# A nanobody against a bacterial glutaredoxin

The target was a glutaredoxin from a Gammaproteobacteria bacterium: MQTKFKVVVYGTKWCIYCIAARRLLKNKKIKYENIIVSNANKRKELELLSGGKTVPQIFINSKPIGGFDQLLSLEENGFLESMLEKS

The starting nanobody was: QVKLEESGGGLVQAGGSLRLSCAASGSVDAIDITGWFRQAPGKEREFVADITLSDGSTYYADSVKGRFTIYRDNYKNTVYLQMNSLKPEDTAVYYCNALILETVQVYWGQGTQVTVSS

Predicted complex (target, then binder):
């Protein structure tokens, strides 16, 4: 995975948890790369990279953290900002 | 699973110092980040500082920079918060927390009271 962004979101355009993840990041003013997984081959590749079978799959500093529930937990427990600032 | 126990709180006069301890037990090798929050009566819980255990990098709230130092003791599975130049506005219950990033599991301690008198 190559990116200039600390946060990468893999998902689909209309998935409700994908929309929620993007909204959380926008509300926090966090820049992210949005990658749409459009076919079965790309989903399989994502599963290998992330270890998960669902969307969204979110990476922070190139590490898979899971989906929306995990992103929300990091934010609510005060880890999201510090993880991004400690580059 | 991880258990966290804070200690070292107490009453101190303004300008004084305290050192808080956050002792971890259980699956301690899995902990990625340990940090401190505080909550004064009638206020929201606020971030104080944290430390990434793999590389020792730290992050501080602006209100405590230069006065507070977070560090770890590799031998005791304990993270410390050295608080110097204490002010009455530092009065709060201080909570430590820990993150296991692989599972996004978060653990909190019970809190320790810090009271700074003028």
């Amino acid at each position: 995975m190559q990116t200039k962004f600390k946060v990468v979101v893999y998902g689909t355009k209309w998935c409700i948890y994908c929309i929620a993840a993007r909204r959380l990041l926008k509300n926090k003013k966090i820049k992210y790369e949005n990658i749409i997984v459009s076919n079965a081959n790309k989903r399989k590749e994502l599963e290998l990279l992330s270890g998960g079978k669902t969307v969204p799959q979110i990476f922070i500093n190139s590490k898979p953290i899971g989906g929306f529930d995990q992103l929300l937990s990091l934010e609510e427990n005060g880890f999201l900002e510090s993880m991004l600032e400690k580059s | 699973q991880v258990k966290l126990e804070e200690s070292g709180g107490g009453l101190v006069q303004a300008g004084g110092s305290l050192r808080l301890s956050c002792a971890a037990s259980g699956s301690v090798d899995a902990i990625d980040i340990t940090g401190w929050f505080r909550q004064a009566p009638g206020k929201e819980r606020e971030f104080v500082a944290d430390i990434t255990l793999s590389d020792g990098s730290t992050y501080y709230a602006d209100s405590v920079k230069g006065r507070f130092t977070i560090y770890r003791d590799n031998y005791k599975n304990t993270v410390y918060l050295q608080m110097n130049s204490l002010k009455p506005e530092d009065t709060a219950v201080y909570y430590c927390n820990a993150l296991i990033l692989e599972t996004v599991q978060v653990y909190w301690g019970q809190g320790t009271q810090v009271t700074v008198s003028s």

The modelled site centred on the target's C-terminal helical region, where Leu74, Phe79 and Met83 offered a nonpolar surface near the polar Asn77, Ser82 and Lys86. The nanobody's CDR1 and CDR3 covered the nonpolar part, while CDR2 reached toward Lys86. Residues are numbered sequentially along each chain, not by an antibody scheme.

All structures and outcomes here reflect a prediction model's view of the interface, and none was measured in a laboratory. Each design was compared with the parent sequence, meaning the best one up to that point. All substitutions were in the nanobody.

## The Phe79 patch and its borders

Design 1, Ile33→Met + Thr103→Arg, was predicted to bind better and became the parent sequence. In CDR1, Ile33 had touched target Phe79, and the longer methionine reached Met83 as well. In CDR3, Thr103 had lacked a steady partner, whereas arginine hydrogen-bonded to the backbone of target Ser50 and paired its own backbone with that of Pro64. Nanobody Asp32 also gained a salt bridge to target Lys63, and Leu101 met target Ile60 and Lys63, although Tyr59 lost its hydrogen bond to target Glu81. The broader footprint probably helped, but neither substitution could be credited alone.

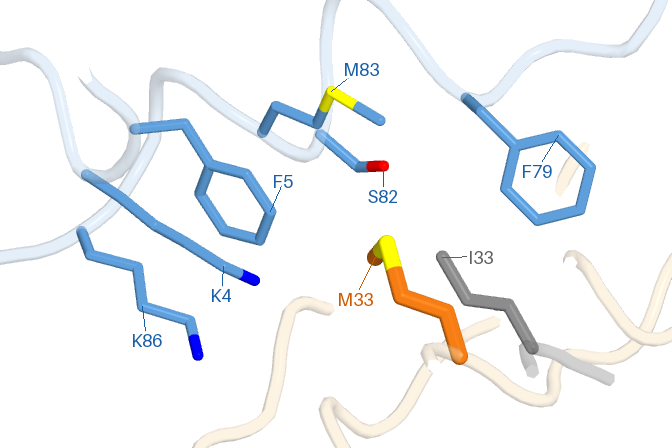
Ile33→Met near target Phe79 and Met83, with the old side chain in gray, the new one in orange and target residues in blue. The close-ups each come from a single predicted structure, whose polar contacts are dashed; the discussion ignores those that don't recur across predictions.

With Met33→Glu + Thr34→Val, design 2 was predicted to be severely damaging. The model could no longer place the nanobody reliably. Thr34 had made no lasting target contact, so the likelier cause was a charged carboxylate replacing the methionine that lay against target Phe79 and Met83.

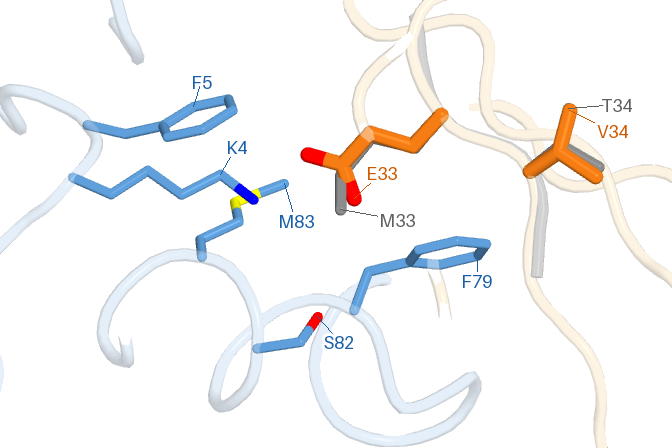
Met33→Glu + Thr34→Val laid onto the parent's pose, near target Phe79 and Met83.

Design 3 combined Met33→Ala + Arg103→Thr, and predicted affinity was far lower. No dependable pose emerged. Alanine was presumably too short to cover target Phe79 and Met83, while threonine restored a residue that had not engaged Ser50 or Pro64 at the start. The pair thus undercut both gains of design 1.

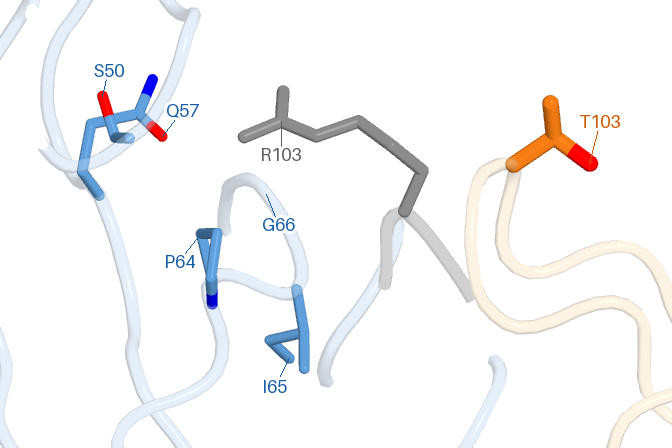
Arg103→Thr beside target Ser50, Pro64 and Ile65.

Asp55→Trp + Val104→Ala, in design 4, was predicted to be advantageous, and both substitutions passed into the parent sequence. In CDR2, Asp55 had had no regular partner, but tryptophan lay against target Thr3 and Phe5. In CDR3, alanine kept valine's contacts with target Gln70 and Leu74 while giving up Ile65, and nanobody Leu99 gained target Met83. The smaller side chain may have let the loop settle more comfortably, though the added aromatic surface was also a possible explanation.

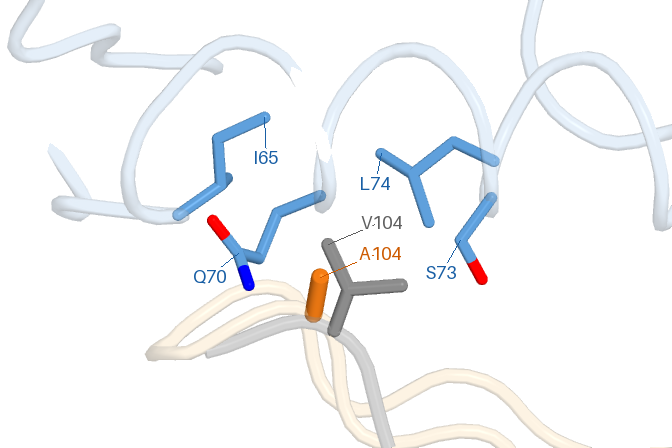
Val104→Ala among target Ile65, Gln70, Ser73 and Leu74.

## The strands around Lys63

In design 5, Asp32→Tyr + Arg103→Trp, the modelled interface deteriorated sharply. The nanobody had no well-defined placement. Tyrosine lacked the charge that had paired CDR1 residue 32 with target Lys63, and tryptophan's rigid ring was probably a poor replacement for the flexible arginine that had reached the Ser50 backbone.

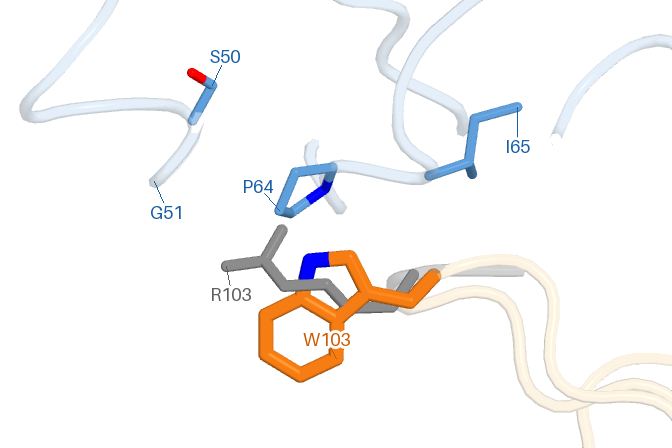
Arg103→Trp near target Ser50, Gly51 and Pro64.

Design 6, Asp32→Tyr + Trp55→Tyr, was predicted to bind much worse. The nanobody adopted a different pose, in which Tyr32 only grazed target Leu24 and Asn27, and Tyr55 rested on Asn27 instead of Thr3 and Phe5. Losing the Lys63 salt bridge may have helped dislodge it, this time with Arg103 still present.

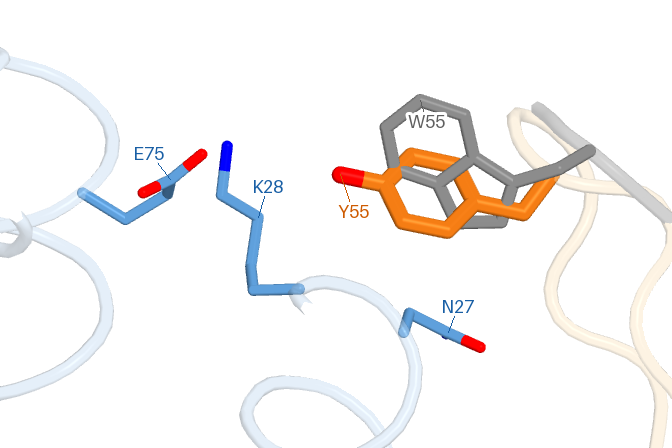
Trp55→Tyr near target Asn27, Lys28 and Glu75, with the parent laid onto the new pose.

Asp32→His + Leu101→Trp, in design 7, was predicted to diminish binding greatly. No credible complex was found. CDR3 residue Leu101 had nestled among target Phe5, Ile60, Lys63, Ile65 and Met83, a space that tryptophan probably overfilled. Histidine also removed the negative charge facing Lys63.

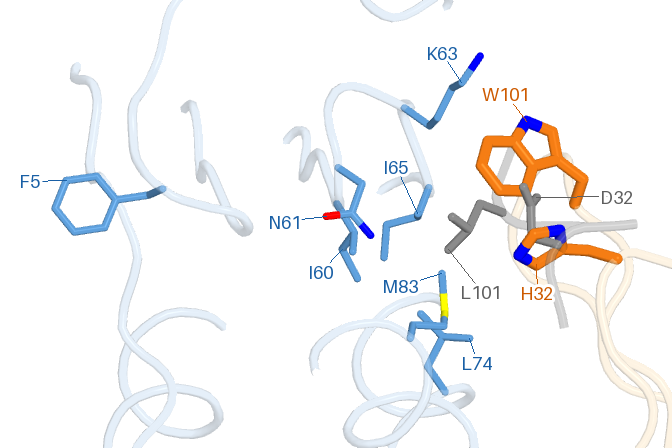
Asp32→His + Leu101→Trp near target Ile60, Lys63, Ile65 and Met83.

For design 8, Tyr59→Gly + Leu101→Phe, predicted affinity fell steeply. The pose was again unresolved. Glycine removed the CDR2 ring that had rested on target Ser82 and may have loosened the local backbone. Phenylalanine preserved the nonpolar character of position 101, but its flat ring may have fitted between target Ile60 and Met83 less well than branched leucine.

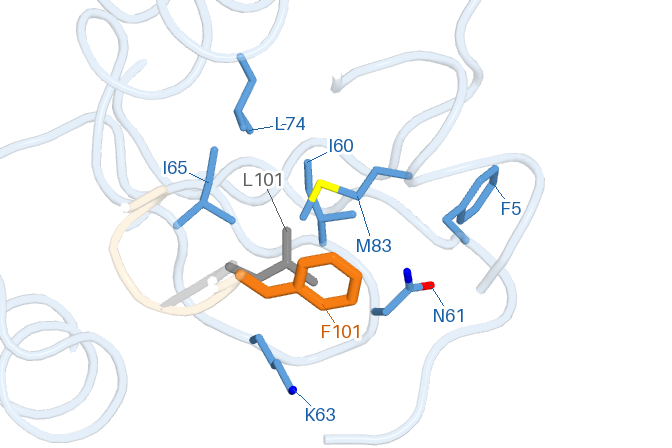
Leu101→Phe among target Phe5, Ile60, Lys63, Ile65 and Met83.

## Along the helices from Leu74 to Lys86

Design 9 carried Met33→Asp + Asp50→Leu and was predicted to be highly damaging. The model settled on no binding mode. Aspartate put a charge where methionine had met target Phe79 and Met83, while leucine could not make the hydrogen bond from CDR2 residue 50 to target Ser82. The exchange probably mismatched the chemistry at both places.

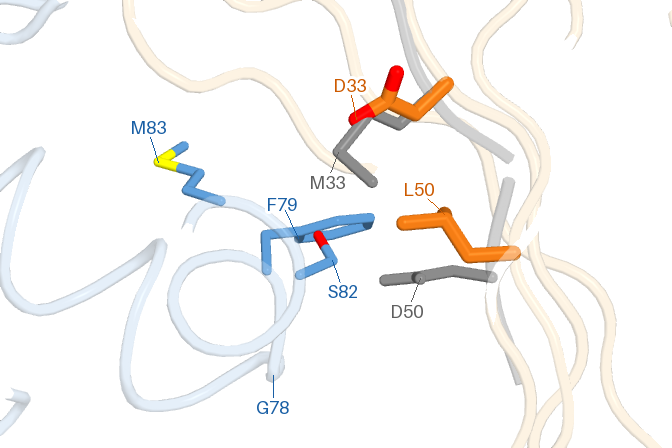
Met33→Asp + Asp50→Leu facing target Phe79, Ser82 and Met83.

With Trp55→Asp + Val106→Ile, design 10 was predicted to boost binding and became the parent sequence. The restored Asp55 merely brushed target Lys4, so tryptophan's contacts with Thr3 and Phe5 were evidently dispensable. In CDR3, isoleucine met target Asn77 and Phe79 as valine had, perhaps filling the space better with its extra carbon. Target Lys86 gained a salt bridge from Asp50 and a hydrogen bond from Thr52, and Tyr59 reached target Glu85. Meanwhile, Leu99 lost target Met83 and Leu101 lost target Phe5.

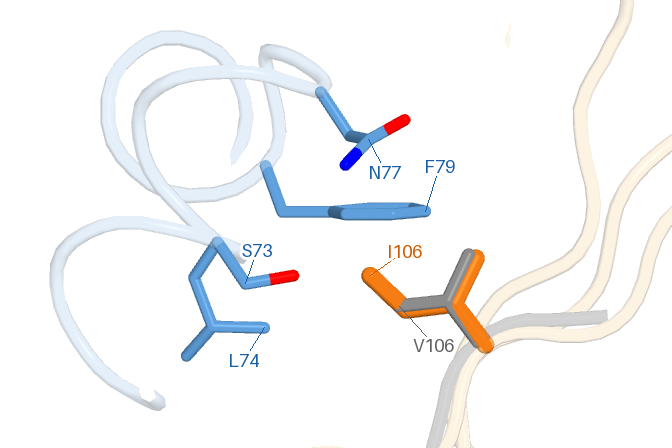
Val106→Ile beside target Leu74, Asn77 and Phe79.

Design 11, Ser57→Asp + Arg103→Tyr, was predicted to bind far worse. It yielded no trustworthy pose. CDR2 residue Ser57 had touched target Lys86, and a negative charge there might have seemed complementary. Any such benefit was probably outweighed by losing arginine, which in the parent lay against target Pro64 and hydrogen-bonded to the backbones of Ser50 and Pro64.

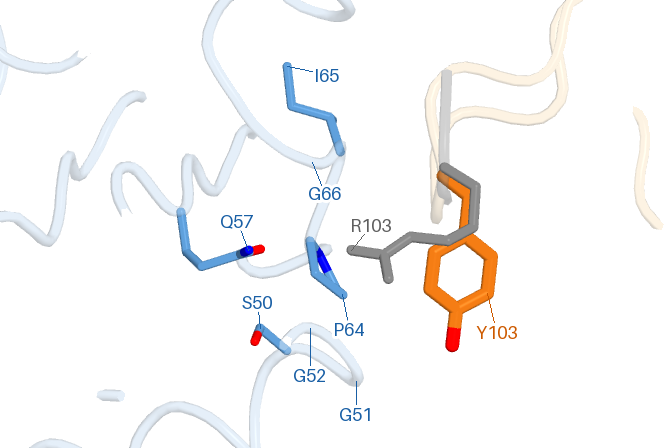
Arg103→Tyr near target Ser50, Gln57 and Pro64.

The modelled interface deteriorated badly in design 12, Asn97→Leu + Ile106→Phe. The nanobody's position became uncertain. In CDR3, Asn97 had only skimmed target Phe79, while Ile106 had fitted against Asn77 and Phe79. Both replacements were nonpolar, so crowding around Phe79 or a disturbed loop shape seemed plausible.

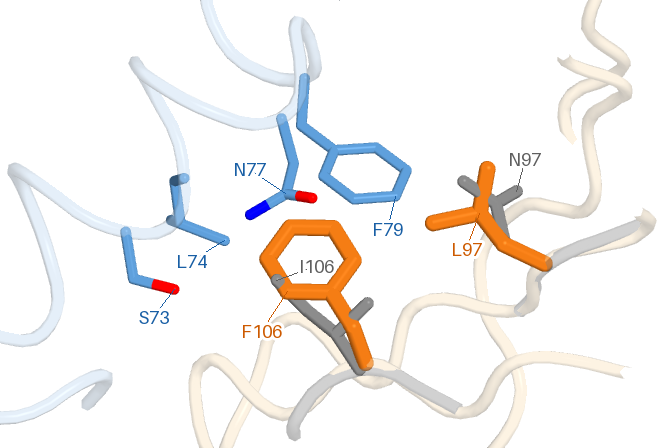
Asn97→Leu + Ile106→Phe laid onto the parent's pose, near target Leu74, Asn77 and Phe79.

## The polar edges at Lys86 and Pro64

Thr52→Asp + Thr58→Arg, both in CDR2, gave design 13 a much lower predicted affinity. No convincing pose remained. Thr52 had hydrogen-bonded to target Lys86, which Thr58 had just brushed. Arginine may have repelled that lysine, and aspartate may have sat poorly beside the nanobody's already negative Asp50.

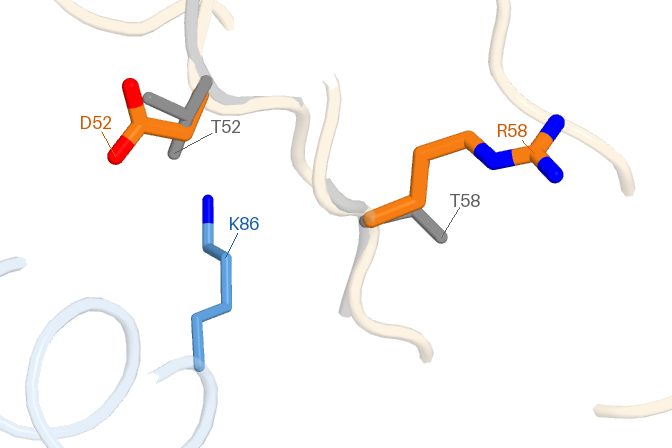
Thr52→Asp + Thr58→Arg laid onto the parent's pose, near target Lys86.

Design 14, Ser57→Gln + Thr58→Tyr, was predicted to diminish binding. Both original residues had lain near target Lys86. Glutamine instead made only a glancing contact with target Lys4, and tyrosine found no consistent partner. The larger side chains apparently gave up the close approach to Lys86 for little in return.

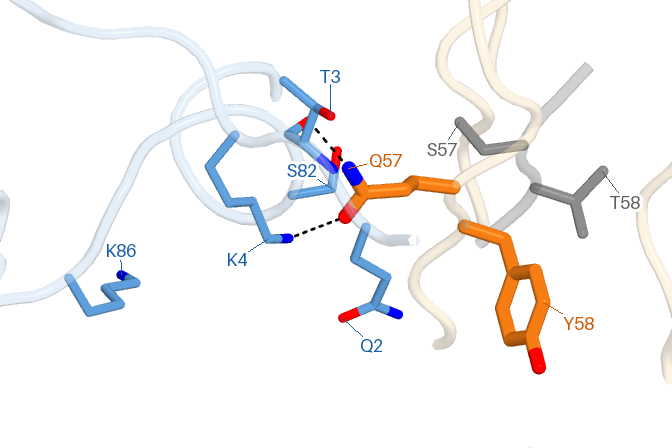
Ser57→Gln + Thr58→Tyr with target Lys4, Ser82 and Lys86.

For design 15, Leu101→Glu + Arg103→Gly, the prediction was much worse binding. The model offered no reliable arrangement. Although target Lys63 was nearby, glutamate would also have faced the nonpolar Ile60 and Met83 that leucine had covered. Glycine removed the side chain that had reached toward target Ser50 and probably made CDR3 floppier.

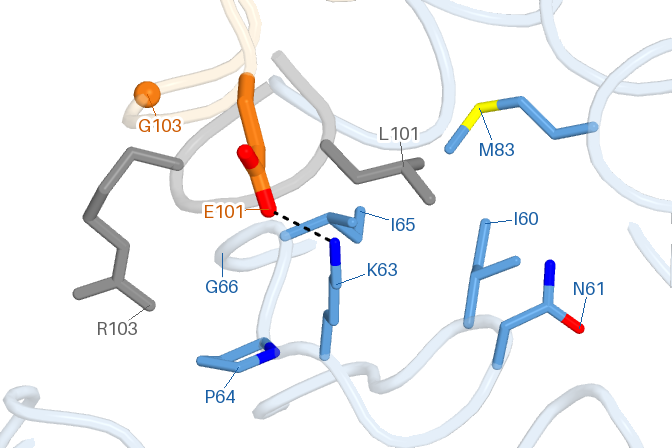
Leu101→Glu + Arg103→Gly near target Ile60, Lys63, Pro64 and Met83.

Asp32→Ala + Thr58→Gln, in design 16, was predicted to be damaging. Neither new residue held a target contact, and the Lys63 salt bridge disappeared. Asp50 and Thr52 also lost their bonds to target Lys86, and Tyr59 left target Glu85. New contacts from Met33 and Thr52 to target Phe5, and from framework Phe37 to target Gly78, apparently did not compensate. The decline was milder than in the designs with tyrosine or histidine at 32, so bulk there may have been a further burden, although the accompanying substitutions differed.

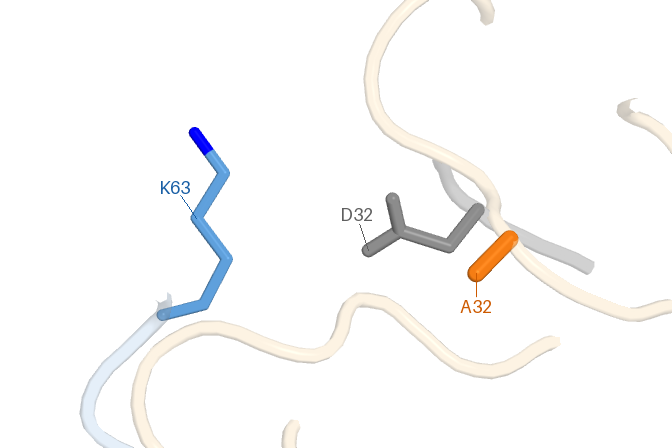
Asp32→Ala opposite target Lys63.

Design 17, Thr52→Ser + Arg103→Lys, was predicted to bind much worse. Serine kept a hydroxyl but not the hydrogen bond to target Lys86, whose salt bridge with Asp50 also vanished. Lysine retained the backbone pairing with target Pro64 but lost arginine's other contacts with Pro64 and Ser50. Met33 gained target Phe5, Ile106 gained Leu74, and framework Trp108 bonded to Asn77, while Tyr59 lost Glu85. Even these conservative substitutions therefore seemed to sacrifice useful geometry.

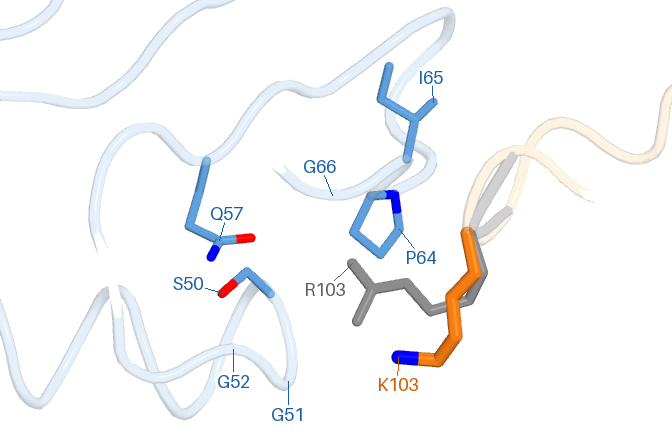
Arg103→Lys near target Ser50, Gln57 and Pro64.

## What the target favored

Design 10 was the best overall, with a well-defined modelled interface and a predicted affinity far above that of the starting nanobody. It carried Ile33→Met + Thr103→Arg + Val104→Ala + Val106→Ile.

Its sequence was: QVKLEESGGGLVQAGGSLRLSCAASGSVDAIDMTGWFRQAPGKEREFVADITLSDGSTYYADSVKGRFTIYRDNYKNTVYLQMNSLKPEDTAVYYCNALILERAQIYWGQGTQVTVSS

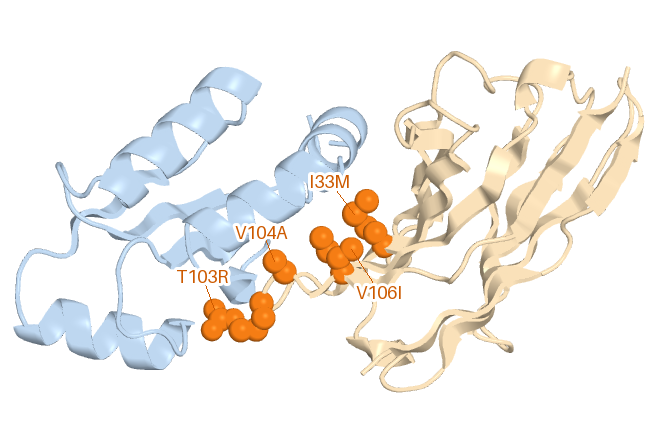
The final complex, with the target in pale blue, the nanobody in pale orange and side chains that differ from the start as orange spheres.

Because substitutions always came in pairs, preferences at single positions remained inferences. The predictions favored an aliphatic core of moderate size: nanobody Met33 on target Phe79 and Met83, Leu99 on Leu74 and Phe79, Leu101 on Ile60 and Met83, a small Ala104 by Gln70 and Leu74, and Ile106 on Asn77 and Phe79.

Around that core, they favored closely matched polar groups. Nanobody Asp32 paired with target Lys63, and Arg103 bonded to the backbone at Ser50 and Pro64. Asp50 and Thr52 held target Lys86, supported by a small Ser57 and the ring of Tyr59.

The predictions argued against acidic residues at 33 or 101, aromatic rings at 32, 101, 103 or 106, and larger residues at 57 and 58. They also discouraged replacing Asp32 or Arg103, since every design that did so was predicted to bind worse, even when lysine preserved the charge at 103.